A nanobody against an archaeal exosome protein

The surface covered by the binder consisted mostly of beta strands, where aromatic and aliphatic side chains lay among charged ones, with loops at the margins. It belonged to an exosome protein from Euryarchaeota, and the binder was a nanobody.

Target sequence, possibly a single domain: MNPFGIAWIQIETFSHATEDIEKVKSLLSKFFSFEVTYNINKTYGHFGNEINIVTVELSRNKEIKDFISNFISIIDKAHVLETLERRLDEDGILFVRMNKERVYNDDFTIDDNGDILISMKFVTYPKSREKVIENGKLLFSN

Starting nanobody: QVQLVETGGGLVQPGGSLRLSCTASGFSFSRFTTTWYRQAPGKQRELVAVIIFLEDETNYTDSVRGRFTISRDNTKNMVYLQMNSLKPEDTAVYYCNVIFLKSWGQGTQVTVSS

Predicted structure:
Amino acid sequence: MNPFGIAWIQIETFSHATEDIEKVKSLLSKFFSFEVTYNINKTYGHFGNEINIVTVELSRNKEIKDFISNFISIIDKAHVLETLERRLDEDGILFVRMNKERVYNDDFTIDDNGDILISMKFVTYPKSREKVIENGKLLFSN
Amino acid sequence: QVQLVETGGGLVQPGGSLRLSCTASGFSFSRFTTTWYRQAPGKQRELVAVIIFLEDETNYTDSVRGRFTISRDNTKNMVYLQMNSLKPEDTAVYYCNVIFLKSWGQGTQVTVSS
């Protein structure tokens, strides 16, 4: 187990058929200091109707640690702390959203209506919501 | 433990309707993109419908557009696939999934035949 108690991290966004998928990968790459696999799930449709779901999934402890080190260096930690309990669901999954266009321009402002979804699964043994909240606070306090 | 269970399949005549349900344990659908897939015998699993985490935007494969509707009920923690005007070509096992799940449920069989 990594020191954060995080079992997996997922970043998800989507693109419409007219959007350059390589630009989407490029903006997502800004969250990683290492090479990642981009999973693309296409919906089939007429011209202009296609939606591509683009994801990166991290489950290896080294990748999770490296991602977190970068992530806490670029986000507004105080904002996450102030809203932490709202962002942690009853299943221990923390959610943060951002805007693709802003990220493309190196702006990592949290946007709860944004089209990038970052999810992190916290686990504790034994299972405890209070401990999950505590771990989230520790992560974003420093 | 996270699990998805598909229900609502059955045998129906062409032109009929079925409503599939996807129920979840161990997480909430309200924040995740959810997809319906189907797999006919001898074919690869194909995406049928998607409901996106952002504003519940939906999309469909062309062969079902206008006939199938994906929807989400966050108060019941359920995702649905309403299937109307069913055709023999829609015969398949239907699965729901969220991207972070690495495994598939058992699916629910839909059979459209006269």
């Amino acid at each position: 187990m990594n020191p954060f108690g995080i079992a997996w991290i997922q970043i998800e966004t989507f693109s419409h058929a007219t959007e350059d998928i390589e630009k989407v990968k490029s903006l997502l790459s800004k969250f990683f200091s290492f090479e990642v696999t981009y999973n693309i799930n296409k919906t089939y449709g007429h011209f202009g109707n296609e939606i591509n779901i683009v994801t990166v999934e991290l489950s290896r402890n080294k990748e999770i640690k490296d991602f977190i080190s970068n992530f806490i260096s670029i986000i507004d930690k105080a904002h996450v702390l102030e809203t932490l309990e709202r962002r942690l669901d009853e299943d221990g999954i923390l959610f943060v959203r951002m805007n693709k266009e802003r990220v493309y321009n190196d702006d990592f402002t949290i946007d709860d209506n944004g089209d990038i979804l970052i999810s992190m699964k916290f686990v504790t043994y034994p299972k405890s919501r209070e401990k999950v909240i505590e771990n989230g606070k520790l992560l974003f306090s420093n | 433990q996270v699990q998805l269970v598909e229900t609502g399949g059955g045998l129906v005549q062409p032109g009929g309707s079925l409503r599939l349900s996807c129920t979840a344990s161990g997480f909430s659908f309200s924040r995740f993109t959810t997809t319906w897939y189907r797999q006919a015998p001898g074919k690869q699993r194909e995406l049928v419908a998607v409901i996106i985490f952002l504003e519940d935007e939906t999309n469909y494969t062309d062969s079902v557009r206008g006939r199938f509707t994906i929807s989400r009920d966050n108060t019941k923690n359920m995702v649905y696939l309403q299937m109307n005007s069913l055709k023999p070509e829609d015969t398949a096992v239907y699965y729901c999934n969220v991207i972070f799940l690495k495994s598939w449920g058992q699916g629910t069989q839909v059979t459209v035949s006269s």

All structures and binding effects described here were computed, and none is an experimental finding. Residues are numbered sequentially along each chain, not by an antibody scheme. Each candidate carried one change to the running best, initially the starting nanobody, and was compared with it.

The first candidate carried I99->N in CDR3, where isoleucine lay against the target's I53 and T55. The change was predicted to be tolerated, with no clear gain, and was not kept. Asparagine still touched T55 and hydrogen-bonded to the target's E12, perhaps offsetting the lost nonpolar contact.

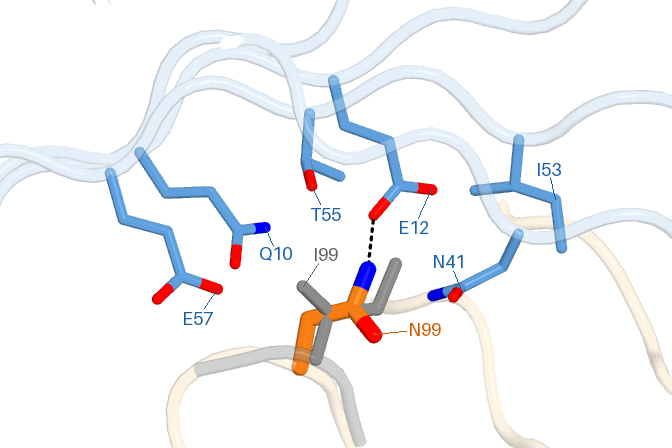
I99->N near the target's E12, I53 and T55, with the old side chain gray, the new one orange and target residues blue. In every panel, a dashed line is a polar contact in that particular model; a bond that most other predictions lack is treated as absent in the text.

In CDR2, E55->L replaced a glutamate that had no steady contact with the target. Computed binding went up, and this became the running best. Leucine reached the target's F14 and I51, while the binder's L54 gained contacts with E12, T13 and L117. A nonpolar side chain probably suited this greasy patch better than a charge.

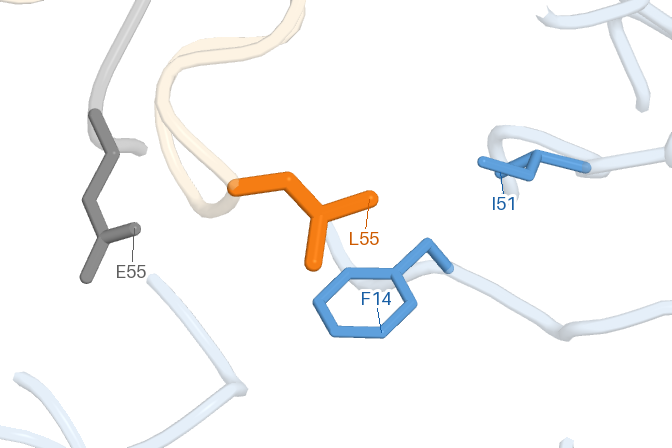
E55->L beside the target's F14 and I51, with the old binder laid onto the new pose.

I52->E altered a CDR2 residue resting on the target's I51 and I53. It was predicted to be severely damaging and was discarded. No reliable binding arrangement emerged, so new contacts could not be read, but burying a carboxylate against isoleucines would probably be costly.

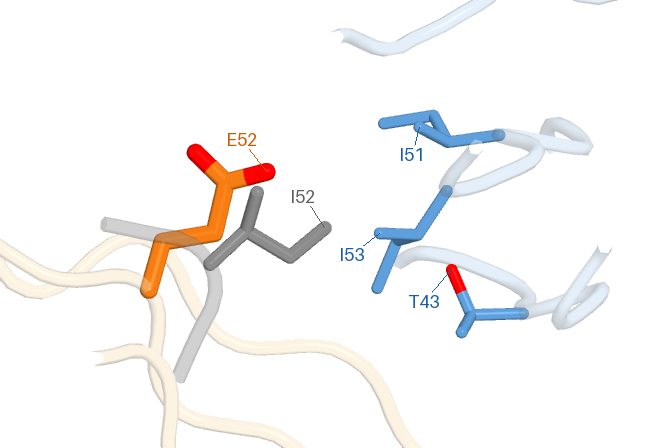
I52->E near the target's T43, I51 and I53, with the variant laid onto the earlier design's pose.

G26->N added a side chain in CDR1, where glycine only grazed the target's D91 and K121. The candidate strongly outperformed the running best in silico and replaced it. Asparagine itself merely brushed D91 and K127. Nearby, however, the binder's F27 met the target's I93, the S28 backbone hydrogen-bonded to D91, and F32 reached S119. The benefit may have come from a reshaped loop.

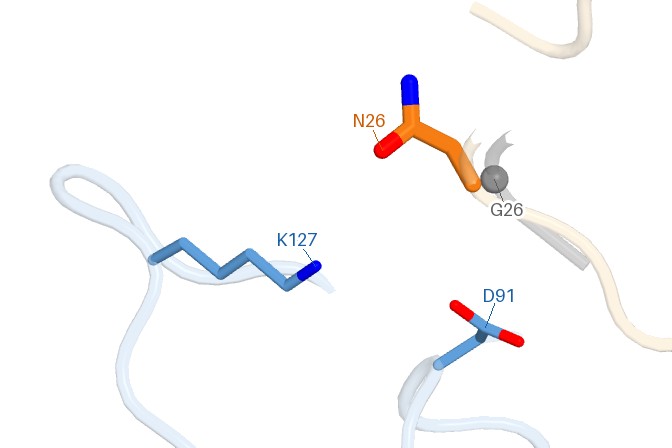
G26->N near the target's D91 and K127.

N59->T changed a CDR2 residue that touched the target's T43 and Y44, hydrogen-bonding to T43 and the Y44 backbone. The result was expected to be a stronger binder and was carried forward. Threonine kept the T43 bond and both contacts, while the binder's Y60 gained a backbone-to-backbone bond with Y44 and R65 bonded to the target's G45 backbone. The compact, strand-favoring residue possibly helped the backbones pair.

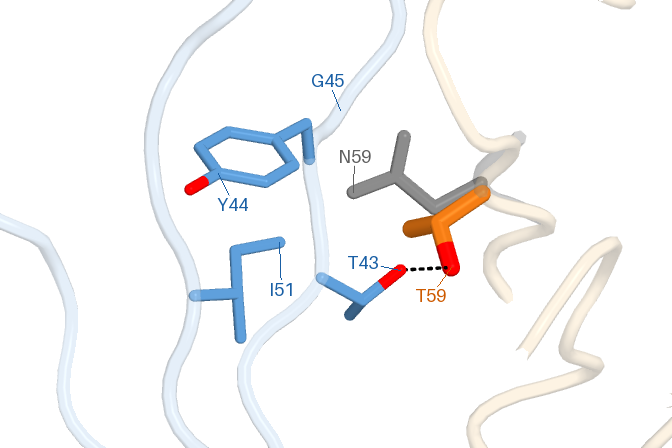
N59->T beside the target's T43, Y44 and G45.

The CDR2 leucine replaced in L54->F nestled among the target's E12, F14, D115, I116 and L117. Computed binding fell sharply, and leucine stayed. Phenylalanine touched F14, G114 and D115 but missed E12, I116 and L117, suggesting that a flat ring could not settle where the branched chain had.

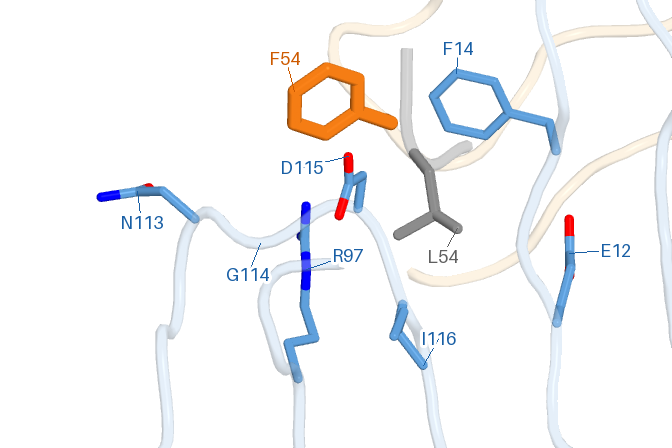
L54->F among the target's E12, F14, G114, D115 and I116.

L54->G removed the same side chain from that niche altogether. This candidate underperformed badly in silico and was dropped. Glycine made only glancing contact with the target's R97, and the binder's L55 lost I51. The niche apparently needed filling.

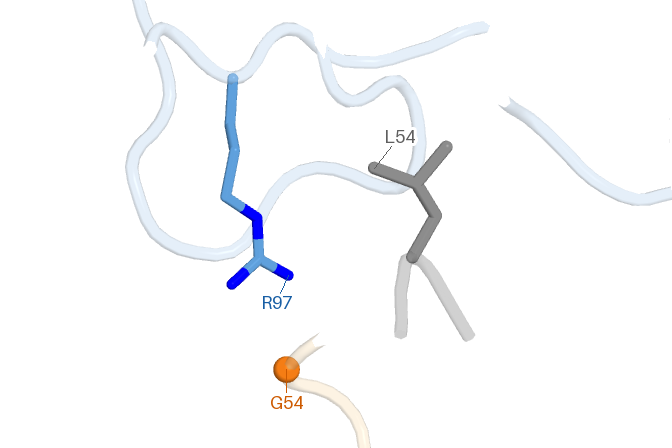
L54->G near the target's R97, with the old binder laid onto the new pose.

I99->N was tried again on the current running best, in which the isoleucine touched the target's N41 and I53. Here it was predicted to be highly damaging and was rejected. Asparagine again bonded to E12, but held neither N41 nor I53 and had no T55 contact this time. The intervening changes may have seated the binder so that a polar bond no longer compensated for lost packing.

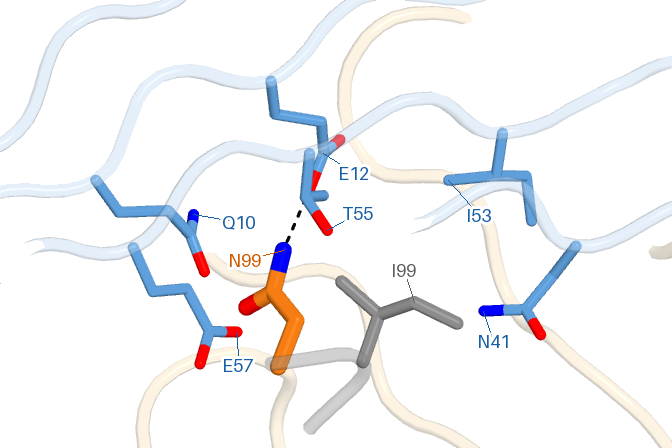
I99->N near the target's E12, N41, I53 and T55.

F100->Y added a hydroxyl to a CDR3 ring that contacted the target's W8, Q10 and E57. A much weaker binder was expected, so phenylalanine remained. Tyrosine bonded to E12 and touched Q10 and T55, but left W8 and E57. The new bond may have drawn the ring away from its aromatic partner.

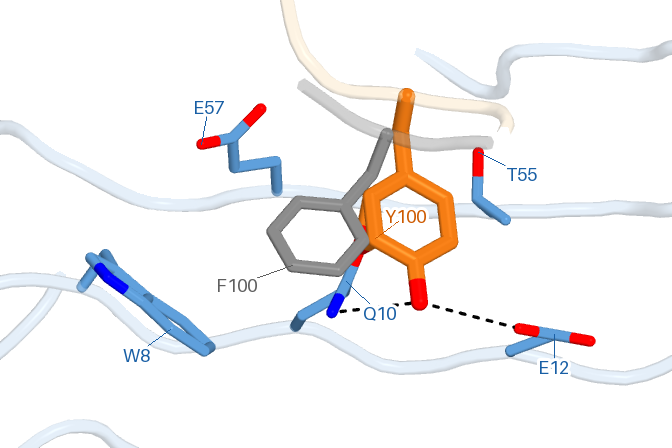
F100->Y among the target's W8, Q10, E12, T55 and E57.

L54->Y returned to the leucine lodged between the target's E12, F14 and D115 to L117. Computed binding dropped steeply, and the change was set aside. Tyrosine, like phenylalanine, touched F14, G114 and D115, again pointing to a poor fit for rings.

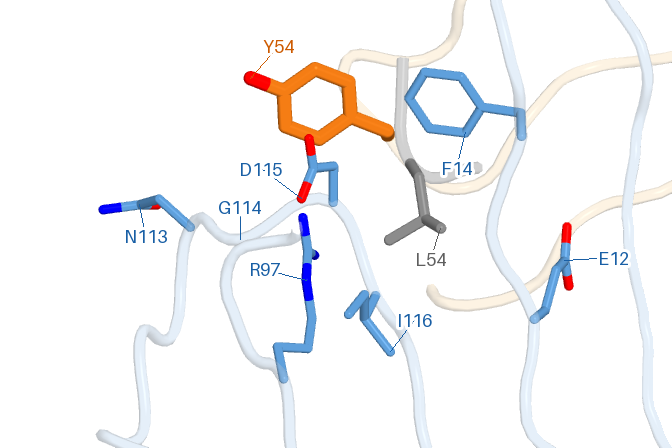
L54->Y among the target's E12, F14, G114, D115 and I116.

T59->F exchanged the threonine that bonded to the target's T43 and lay against Y44. It underperformed the running best in silico by a wide margin and was not retained. The ring reached Y44, G45 and I51, but the T43 bond vanished, as did the bond from the binder's R65 to the Y44 backbone. Added bulk was evidently a poor substitute for this polar network.

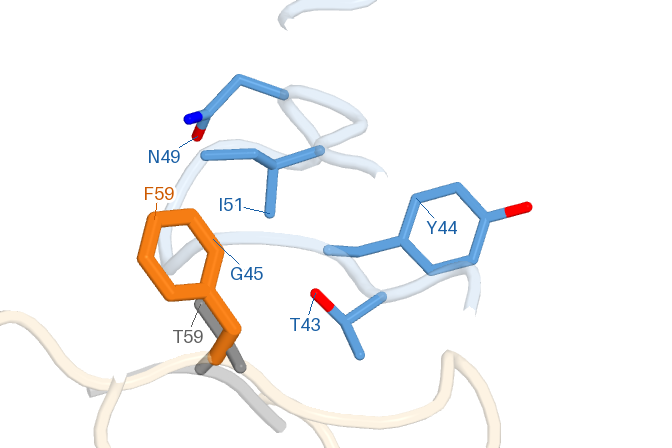
T59->F beside the target's T43, Y44, G45 and I51.

In CDR1, T33->Y replaced a hydrogen-bond partner of the target's E12. The change was predicted to be very damaging and went no further. Tyrosine leaned on E12 and I53 without that bond, and the binder's F27, S28 and F32 each lost a contact, as though the larger residue had displaced the loop.

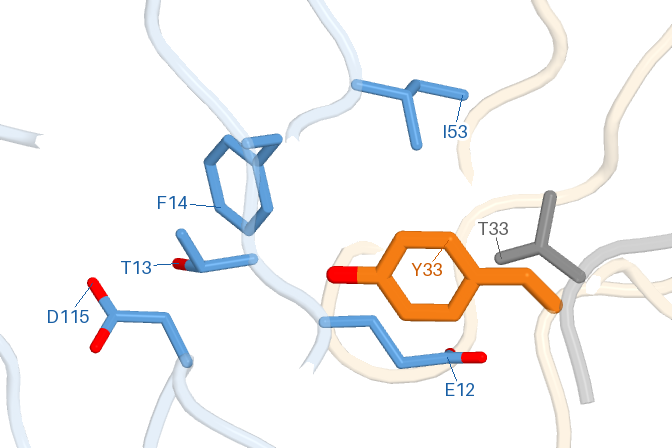
T33->Y near the target's E12 and I53.

I99->W enlarged the residue lying against the target's N41 and I53. This candidate was expected to be a far weaker binder and was abandoned. Tryptophan kept both contacts and added E12 and T55, yet the binder's F27, F32 and I52 lost I93, W8 and I51, respectively. Its bulk probably disturbed the fit elsewhere.

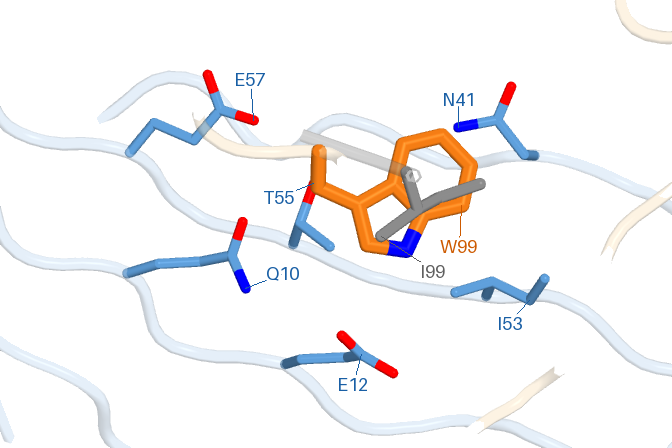
I99->W among the target's E12, N41, I53 and T55.

F27->Q substituted an amide for the CDR1 ring resting on the target's I93. Computed binding went down markedly, and the ring was kept. Glutamine scarcely reached D91 or I93, so the likely cost was the loss of nonpolar cover for that isoleucine.

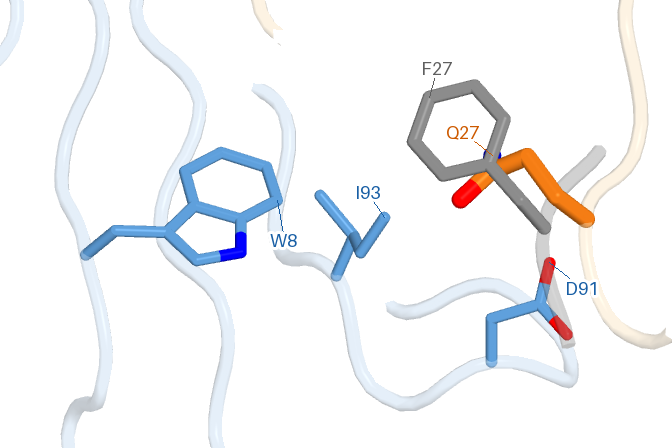
F27->Q near the target's D91 and I93.

S28->D altered the CDR1 residue whose backbone bonded to the target's D91. The candidate fell far short of the running best in silico and was discarded. Aspartate lost the bond and only skimmed D91, plausibly because the acids repelled each other.

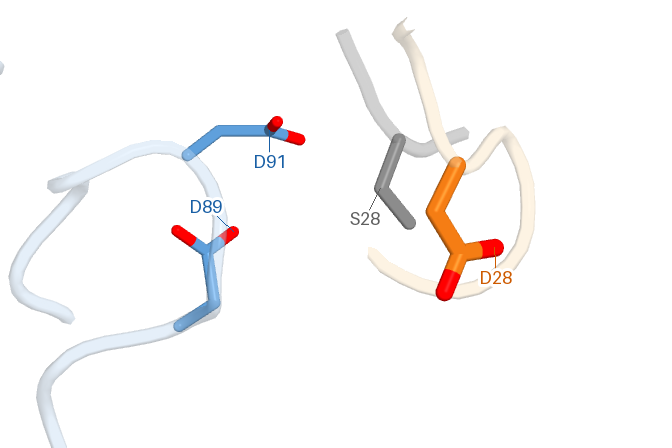
S28->D near the target's D89 and D91.

T33->D put an acid in place of the threonine bonded to the target's E12. It was predicted to be strongly damaging and was not adopted. The like charges sat close together, and the binder shifted, losing its F27, S28 and R31 contacts with I93, D91 and F95. Repulsion in place of a hydrogen bond was the probable cause.

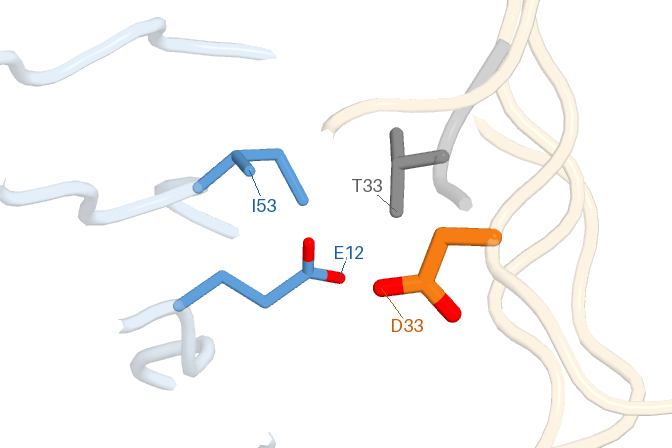
T33->D near the target's E12 and I53.

L54->N offered a polar residue of similar size to the niche formed by the target's E12, F14 and D115 to L117. Computed binding declined greatly, leaving the running best unchanged. Asparagine touched F14 and bonded to R97, but gave up the rest of the niche, while the binder's L55 lost F14 and I51. Size alone did not seem to suffice without nonpolar character.

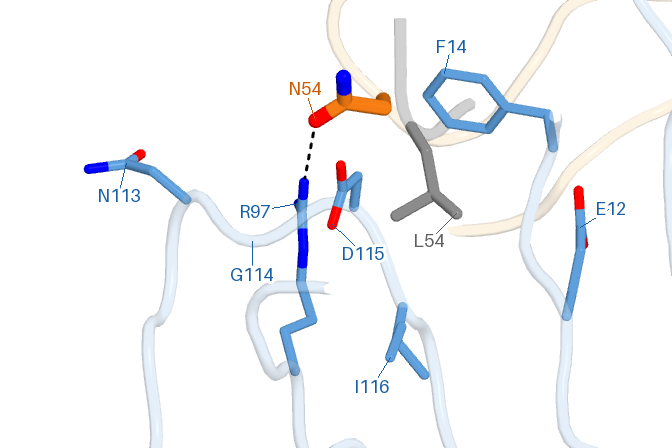
L54->N among the target's E12, F14, R97, D115 and I116.

The best design overall combined E55->L, G26->N and N59->T. It was expected to be a much stronger binder than the starting nanobody, and its interface was modelled with confidence.

Final nanobody: QVQLVETGGGLVQPGGSLRLSCTASNFSFSRFTTTWYRQAPGKQRELVAVIIFLLDETTYTDSVRGRFTISRDNTKNMVYLQMNSLKPEDTAVYYCNVIFLKSWGQGTQVTVSS

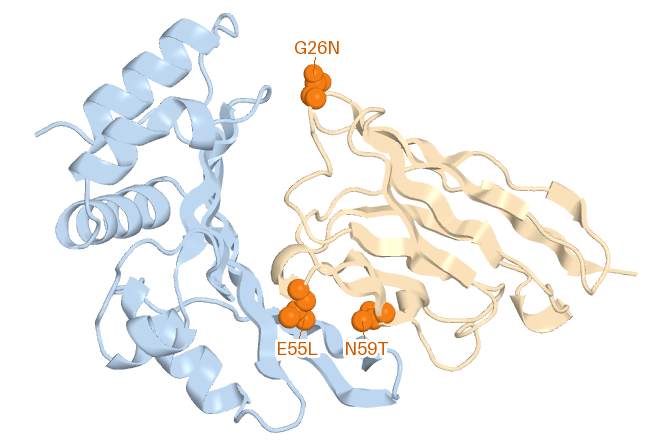
The final complex, with the target pale blue, the binder pale orange and side chains differing from the start as orange spheres.

For this target, the predictions favored well-fitted aliphatic side chains at the binder's positions 52, 54, 55 and 99, covering the target's F14, I51, I53 and L117. Leucine at 54 was preferred to rings, glycine and an amide. Phenylalanines at 27 and 100 suited the target's I93 and W8, alongside the untested F32. Small polar residues served elsewhere: threonine at 33 for the target's E12, threonine at 59 for T43, serine at 28 with its backbone bond to D91, and asparagine at 26, probably for loop shape. The predictions disfavored acids facing E12, D91 or the nonpolar patch, bulky rings at 33, 54, 59 and 99, and, in the improved design, new hydrogen bonds bought at the expense of existing nonpolar contacts.